# Antibody interface review: an HTH cro/C1-type domain

This site asks an antibody to cover charged, polar and greasy groups that lie close together. One helix displays arginine, lysine and asparagine side chains, which are costly to take out of water without suitable partners. The flanking loops and a nearby helix expose valine, leucine and phenylalanine.

The target is an HTH cro/C1-type domain-containing protein: MSERLANSLKDERARLNLTQADLATLVGVSRKTINTVENEVFVPSALLALKLAAALGKPVEAVFRVEYG

The starting binder is an antibody Fv: VH: QVQLVQSGAEVKKPGASVKVSCKASGYTSKYYFMHWVRQAPGQGLEWIGYIYSVDGDTYYNQKFKNRVTMTRDTSTSTAYMELSRLRSEDTAVYYCAREEVDPYVLFYKEIIWGQGTTLTVSS VL: DIQMTQSPSSLSASVGDRVTITCKASQSVTTVLGSFLNWYQQKPGKAPKLLIYAASSLASGVPSRFSGSGSGTDFTLTISPVQAEDFATYYCQQHKEDPMTFGAGTKLELK

Predicted complex (target, then binder):
Amino acid sequence: MSERLANSLKDERARLNLTQADLATLVGVSRKTINTVENEVFVPSALLALKLAAALGKPVEAVFRVEYG
Amino acid sequence: QVQLVQSGAEVKKPGASVKVSCKASGYTSKYYFMHWVRQAPGQGLEWIGYIYSVDGDTYYNQKFKNRVTMTRDTSTSTAYMELSRLRSEDTAVYYCAREEVDPYVLFYKEIIWGQGTTLTVSS
Amino acid sequence: DIQMTQSPSSLSASVGDRVTITCKASQSVTTVLGSFLNWYQQKPGKAPKLLIYAASSLASGVPSRFSGSGSGTDFTLTISPVQAEDFATYYCQQHKEDPMTFGAGTKLELK
């Protein structure tokens, strides 16, 4: 598959002055997991993606988007 | 099958530094966390820190801050841990442990450990 | 930091016994996404080996006589029946928060 799940997690958490560790705590994963999502290595479940968007105060499509290669 | 081979035993004097290598062989992902864990004689396991292969991000246990540096060379599949200002309390076996990142699985079902590197710090 | 307390520190058993080792975390290591709790086995002179991940899932190649249970702060490793190759030291480990932390270990010895 050439599609990928792009995200703006780094920019959105910076807007709220949240570290990766802070965001991890809010959504119930490790900081390592947040870093792997930000780097587009780990593809989060729908549950995790929705929790991340909610923690950032944004709709999920404002945080995540499918990009086609 | 992935194997981790660490550099050989080291004997050092207090105040010196040591750099341990950990080379992966066999089929490997480019996406991993390399952890370093030590075990003093007769003692339990102590986590030192990790390095993330993708961006080189590190997290060090506060007990070792300012004395430990972790690096990696992705072209040779080798990770390094350097510990400076050695003390006798640093005498231990040092392990690398590789946690590969799966794109779809949150919990890691395999962690591959190196054979360990014995460090002795004595005057 | 999350402290991990294992008990007992050692125990003696015979081949065929059922043994139980407990691990208590100073704060929850379980979220709706799962339990961030591993168990390791270590034999003298050898590196640790992953036994259980996510509190209750068997790692690759681990026999079903090993089982893990628990959630939140309280976790248990059970070996039933104990085999000769199971005499070793067992560690729990949390990976929910950095720094990752291990329990002090439980040594299982032949009676």

Numbering runs sequentially along each chain and follows no antibody scheme. All structures and outcomes are computed, with each verdict resting on a structure predictor's rating of the interface and none on an experiment.

In the starting model, the heavy chain covers the target from R31 to V43. The light chain meets target G28, V29, L47 and K51 through CDR-L1, and target R31 and K32 through CDR-L3. Each variant is built on the current lead and compared with it, beginning with the starting design.

## Aromatic contacts around target V29 and R31

Light-chain F36M comes out behind in the prediction. The original phenylalanine, in CDR-L1, rests against target V29. With methionine, the model cannot place the antibody confidently, so there are no new contacts to compare. A flexible side chain may be a poor substitute for a rigid ring here, even though both are hydrophobic. The starting design remains the current lead.

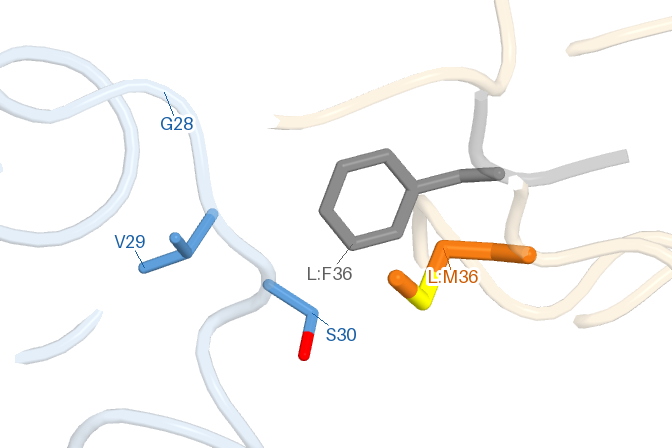
Light-chain F36M is shown beside target G28, V29 and S30, with the old side chain in gray, the new one in orange and target residues in blue. Dashes in these pictures mark polar contacts in a single prediction; the text counts only contacts that most of the models share.

Heavy-chain Y50Q is far inferior by the score and is dropped. This CDR-H2 tyrosine hydrogen-bonds to target R31 and lies against target K32. Glutamine can also form hydrogen bonds, but it has less reach and no broad face to lay against a lysine. Either difference could matter, though the variant's binding geometry is too uncertain to tell.

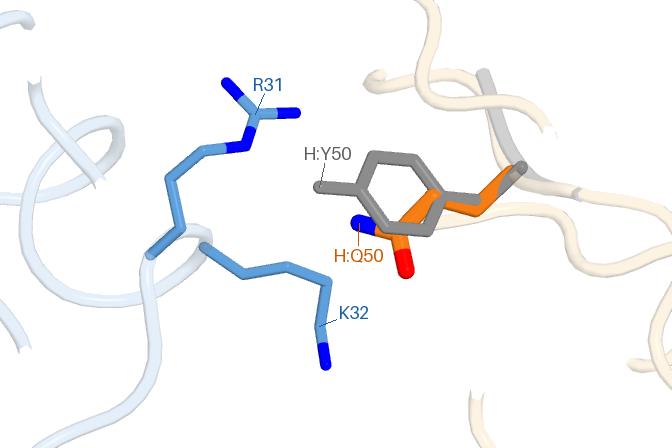
Heavy-chain Y50Q is laid onto the earlier design's pose, with target R31 and K32 drawn.

## The flanks of the site: CDR-L1 and CDR-H1

With light-chain L33F, computed binding goes up sharply. Leucine at this CDR-L1 position touches target V29 and L47. Phenylalanine keeps both and extends to target L48 and K51, while neighboring light-chain V32 gains contact with target L47. The larger ring probably covers this mostly nonpolar patch more completely. The gain comes despite the loss of a hydrogen bond between heavy-chain D57 and target N35, and the variant becomes the current lead.

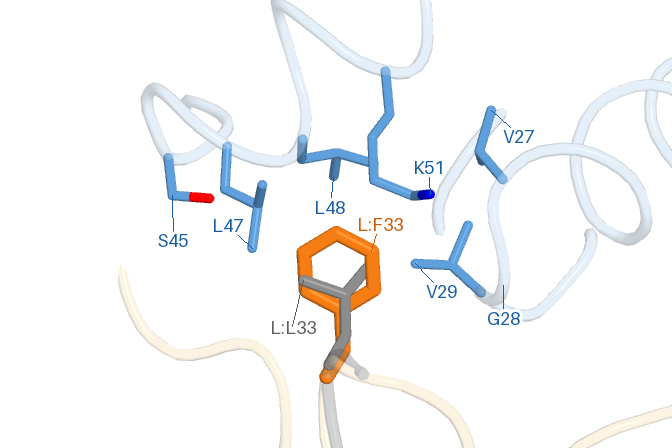
Light-chain L33F is shown among target V27, G28, V29, S45, L47, L48 and K51.

Heavy-chain Y31V leaves computed binding about level. Both tyrosine and valine at this CDR-H1 position lean on target V41, in a loop. A small nonpolar side chain seems sufficient for that contact, with little owed to the ring or its hydroxyl. The current lead keeps its tyrosine.

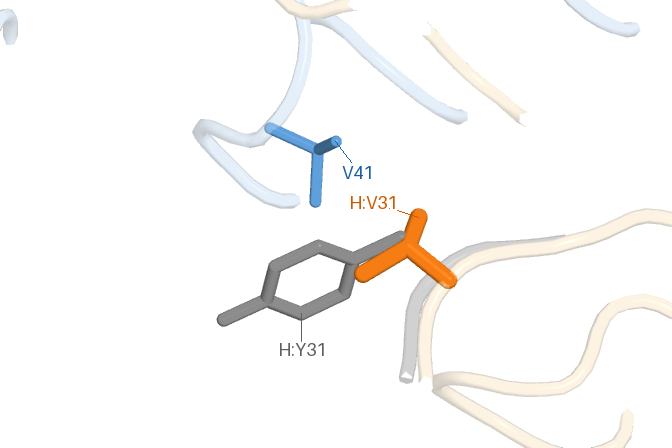
Heavy-chain Y31V appears next to target V41.

Light-chain T31Q makes the antibody much less likely to bind, by the model. The CDR-L1 threonine sits against target G28 and hydrogen-bonds to its backbone. Glutamine still touches the glycine but loses the bond, and light-chain V32 loses its contact with target L47. Glycine leaves its backbone accessible, and a short hydroxyl-bearing side chain probably meets it at a distance that suits a longer amide poorly. The threonine stays.

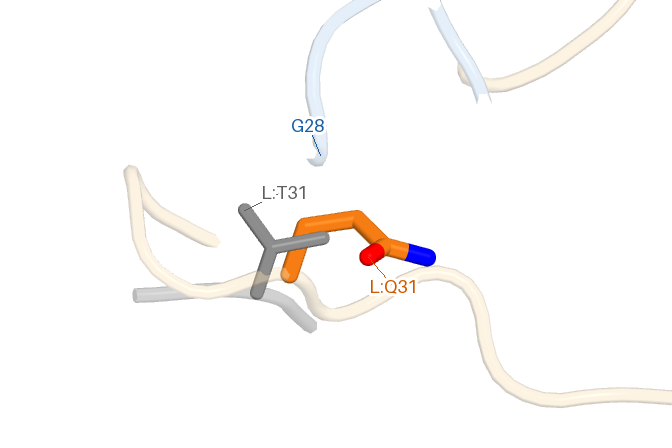
Light-chain T31Q is shown with target G28.

## Charged side chains near target V29 to R31

Heavy-chain D57W is expected to hurt binding. In the current lead, this CDR-H2 aspartate forms a salt bridge with target R31. Tryptophan lies against the same arginine but cannot balance its charge. The added surface apparently does not repay the lost ion pair, and the edit is set aside.

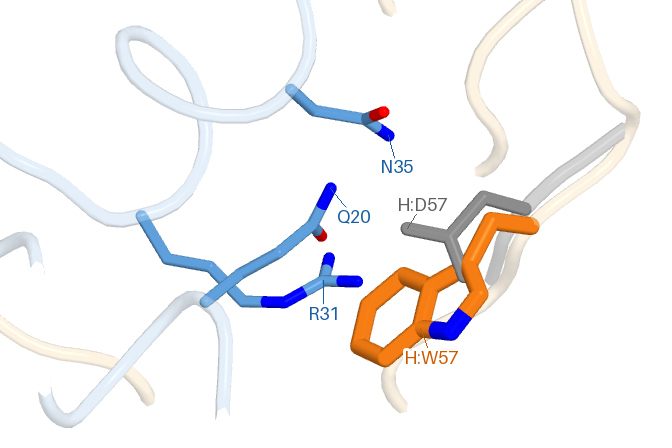
Heavy-chain D57W is drawn with target Q20, R31 and N35.

Light-chain K96L comes out ahead in the prediction. The CDR-L3 lysine only grazes target V29 and S30, whereas leucine settles against V29. The hydrogen bond from heavy-chain D57 to target N35 also returns. A plausible reading is that leucine gives the valine a nonpolar partner while removing a positive charge near an already basic helix. This variant becomes the current lead, carrying light-chain L33F + K96L.

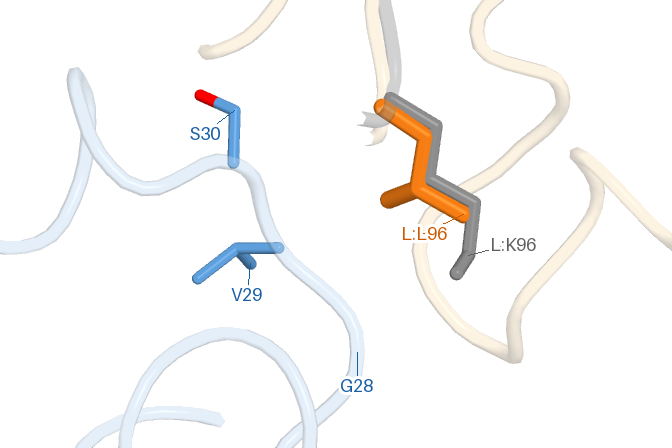
Light-chain K96L is shown beside target G28, V29 and S30.

## The target loops around V43 and V29

Heavy-chain Y104M is roughly equivalent by the score and is not kept. The CDR-H3 tyrosine rests on target V43, while methionine gives up that contact and merely brushes target F42. This suggests that the ring's packing contributes little. The backbone hydrogen bond from adjacent heavy-chain P103 to target V43 may be enough to position this part of the loop.

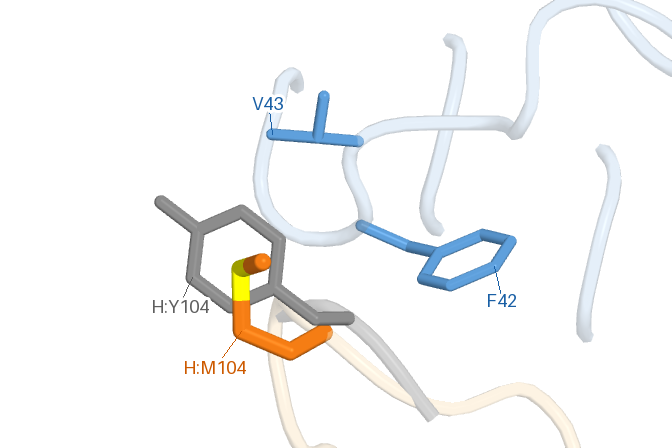
Heavy-chain Y104M appears with target F42 and V43.

Light-chain F36Q sends computed binding down steeply. Where phenylalanine presses against target V29, glutamine makes only glancing contact with V29 and S30. A polar amide is probably a poor replacement for the ring beside a valine, and the current lead stands.

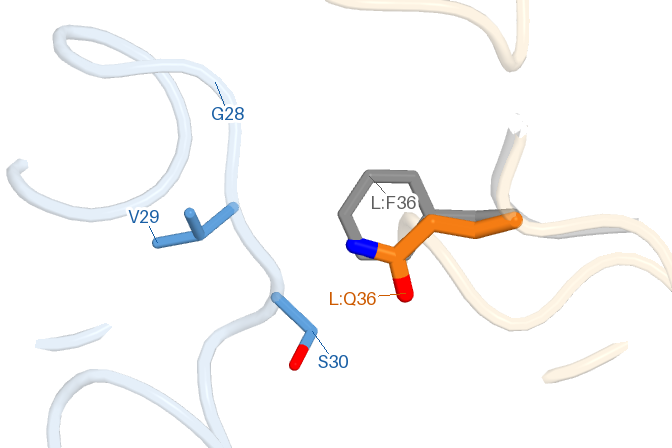
Light-chain F36Q is drawn near target G28, V29 and S30.

## The aspartates of CDR-H2 and CDR-H3

Heavy-chain D57S + D102T is inferior by the score. Serine at heavy-chain 57 preserves the hydrogen bond to target N35 but forfeits the salt bridge with target R31. Heavy-chain 102, in CDR-H3, stays peripheral, skimming target F42 as aspartate and target V41 and F42 as threonine. The lost ion pair is a likely cause and would agree with heavy-chain D57W, but this variant cannot separate its two edits. Neither is carried forward.

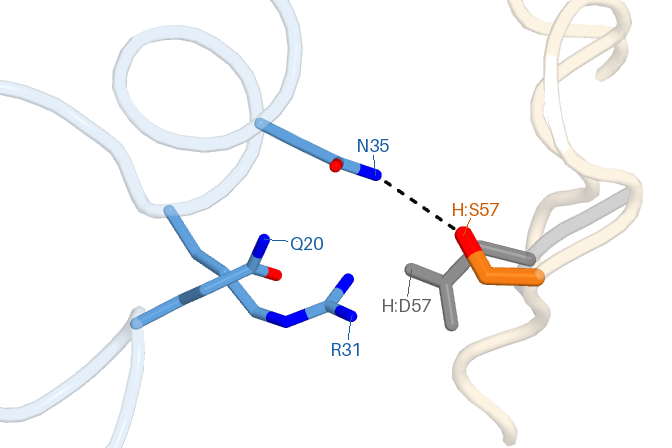
Heavy-chain D57S is shown with target Q20, R31 and N35.

## Light-chain position 36 and the target V29 loop

Light-chain F36L falls far behind in the prediction. Leucine loses the ring's contact with target V29 and only just reaches target S30. Light-chain V32 also loses contact with target K51. Hydrophobicity alone therefore seems insufficient, and the size or flat shape of phenylalanine may help seat CDR-L1. The edit is discarded.

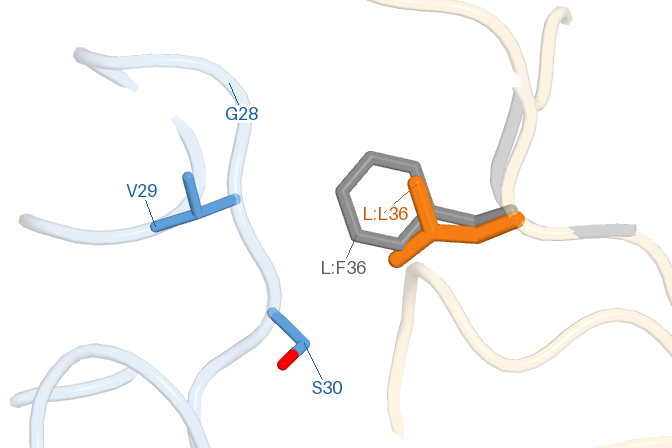
Light-chain F36L appears beside target G28, V29 and S30.

Light-chain F36T is expected to hurt binding severely. Threonine holds no consistent contact with the target, and the hydrogen bond between heavy-chain D57 and target N35 disappears. This short, branched side chain probably cannot span the gap to target V29 that phenylalanine fills. The current lead is unchanged.

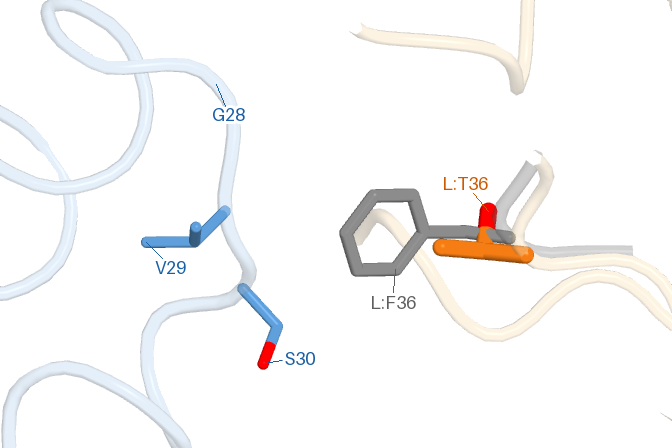
Light-chain F36T is shown with target G28, V29 and S30.

With light-chain F36D, computed binding goes down. Aspartate loses the contact with target V29 and finds no stable replacement. Elsewhere, heavy-chain D57 loses its hydrogen bond to target N35, light-chain V32 leaves target K51, and light-chain M100 leaves target K32. In exchange, heavy-chain D55 hydrogen-bonds to target N39, and light-chain H95 both touches and hydrogen-bonds to target K32.

Those new contacts might explain why the penalty is smaller than with glutamine, leucine or threonine, since the aspartate's own contacts do not. Phenylalanine stays in place.

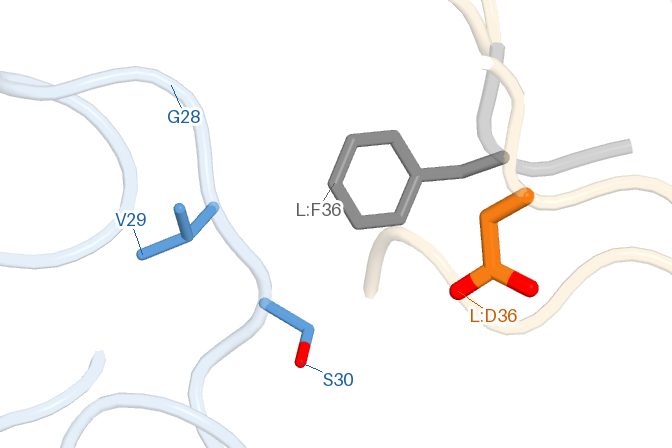
Light-chain F36D is drawn alongside target G28, V29 and S30.

## The target's R31–K32 pair and the CDR3 loops

Heavy-chain F33D + Y59E is much less likely to bind, by the model. Heavy-chain F33, in CDR-H1, lies across target K32 and T36. Aspartate still touches K32 and forms a salt bridge with it, but loses T36. In CDR-H2, heavy-chain Y59 hardly meets target R31, whereas glutamate lies against it and pairs with its charge.

Heavy-chain D55 also gains a hydrogen bond to target N39, but the surrounding packing thins. Heavy-chain Y50 and light-chain M100 no longer rest on target K32, and heavy-chain V54 comes away from target N39. The new ion pairs probably fail to offset the lost packing and the cost of taking charges out of water. Neither edit can be blamed alone, and both are dropped.

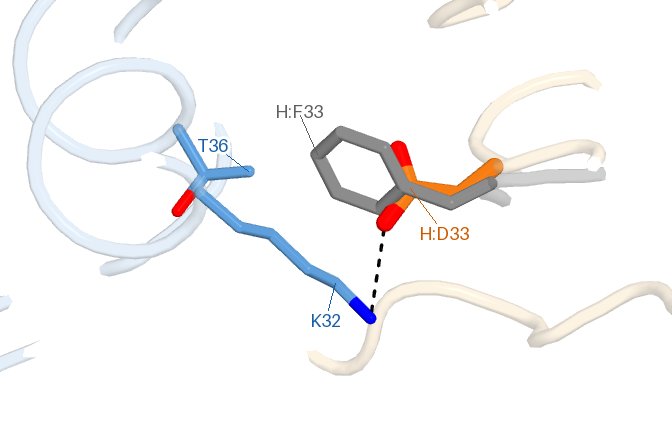
Heavy-chain F33D is shown with target K32 and T36.

Heavy-chain E100D makes essentially no difference in the prediction. Neither acid at this CDR-H3 position has a lasting contact with the target. Shortening the side chain while keeping its charge appears to be tolerated, and the current lead retains glutamate.

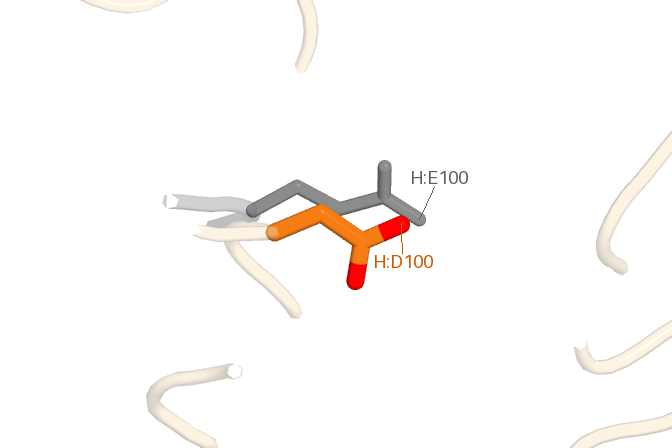
Heavy-chain E100D is shown with no target residue close enough to be drawn.

Heavy-chain V105E + light-chain M100E is superior by the score. Heavy-chain 105, in CDR-H3, only brushes target F42 as either valine or glutamate. In CDR-L3, light-chain 100 trades methionine's packing against target K32 for a salt bridge with it, joining heavy-chain E99 at that lysine. Here an ion pair is added while the nearby aromatic contacts survive. That is the most visible explanation, although the edits are not tested separately and either may contribute. Both enter the current lead.

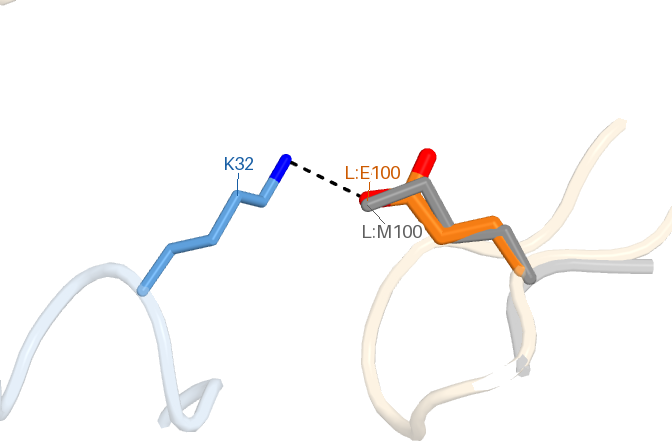
Light-chain M100E appears beside target K32.

## The whole interface

The best design of the series carries light-chain L33F + K96L + M100E together with heavy-chain V105E. It comes out far ahead of the starting design in the prediction, and its interface is modelled with confidence.

Its sequence is: VH: QVQLVQSGAEVKKPGASVKVSCKASGYTSKYYFMHWVRQAPGQGLEWIGYIYSVDGDTYYNQKFKNRVTMTRDTSTSTAYMELSRLRSEDTAVYYCAREEVDPYELFYKEIIWGQGTTLTVSS VL: DIQMTQSPSSLSASVGDRVTITCKASQSVTTVFGSFLNWYQQKPGKAPKLLIYAASSLASGVPSRFSGSGSGTDFTLTISPVQAEDFATYYCQQHLEDPETFGAGTKLELK

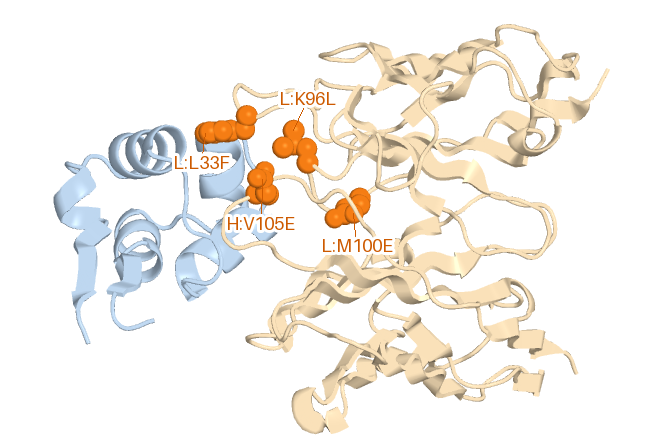
The whole final complex is shown with the target in pale blue, the binder in pale orange and the side chains that differ from the start as orange spheres.

Around target V29, L47 and L48, the predictions favor close nonpolar coverage: phenylalanine at light-chain 33 and 36, and leucine over lysine at light-chain 96. Light-chain 36 is demanding, since methionine, glutamine, leucine, threonine and aspartate all fare worse than the ring. Next to this patch, the short hydroxyl-bearing side chain of light-chain T31 suits the backbone of target G28 far better than glutamine does.

At target R31 and K32, the predictions favor acids working alongside aromatic rings. Heavy-chain D57 and light-chain D98 pair with the arginine, heavy-chain E99 and light-chain E100 pair with the lysine, and heavy-chain F33 and Y50 supply the packing. Single edits support heavy-chain Y50 and D57, while the case for the others rests on paired edits or modelled contacts alone. Heavy-chain 31, 100 and 104 look more permissive, each tolerating the one substitution tried.

By the model, the changes to avoid are removing the ring at light-chain 36 or heavy-chain 50, giving up the backbone hydrogen bond at light-chain 31, neutralizing heavy-chain 57, and adding salt bridges at the expense of the aromatic packing around target K32.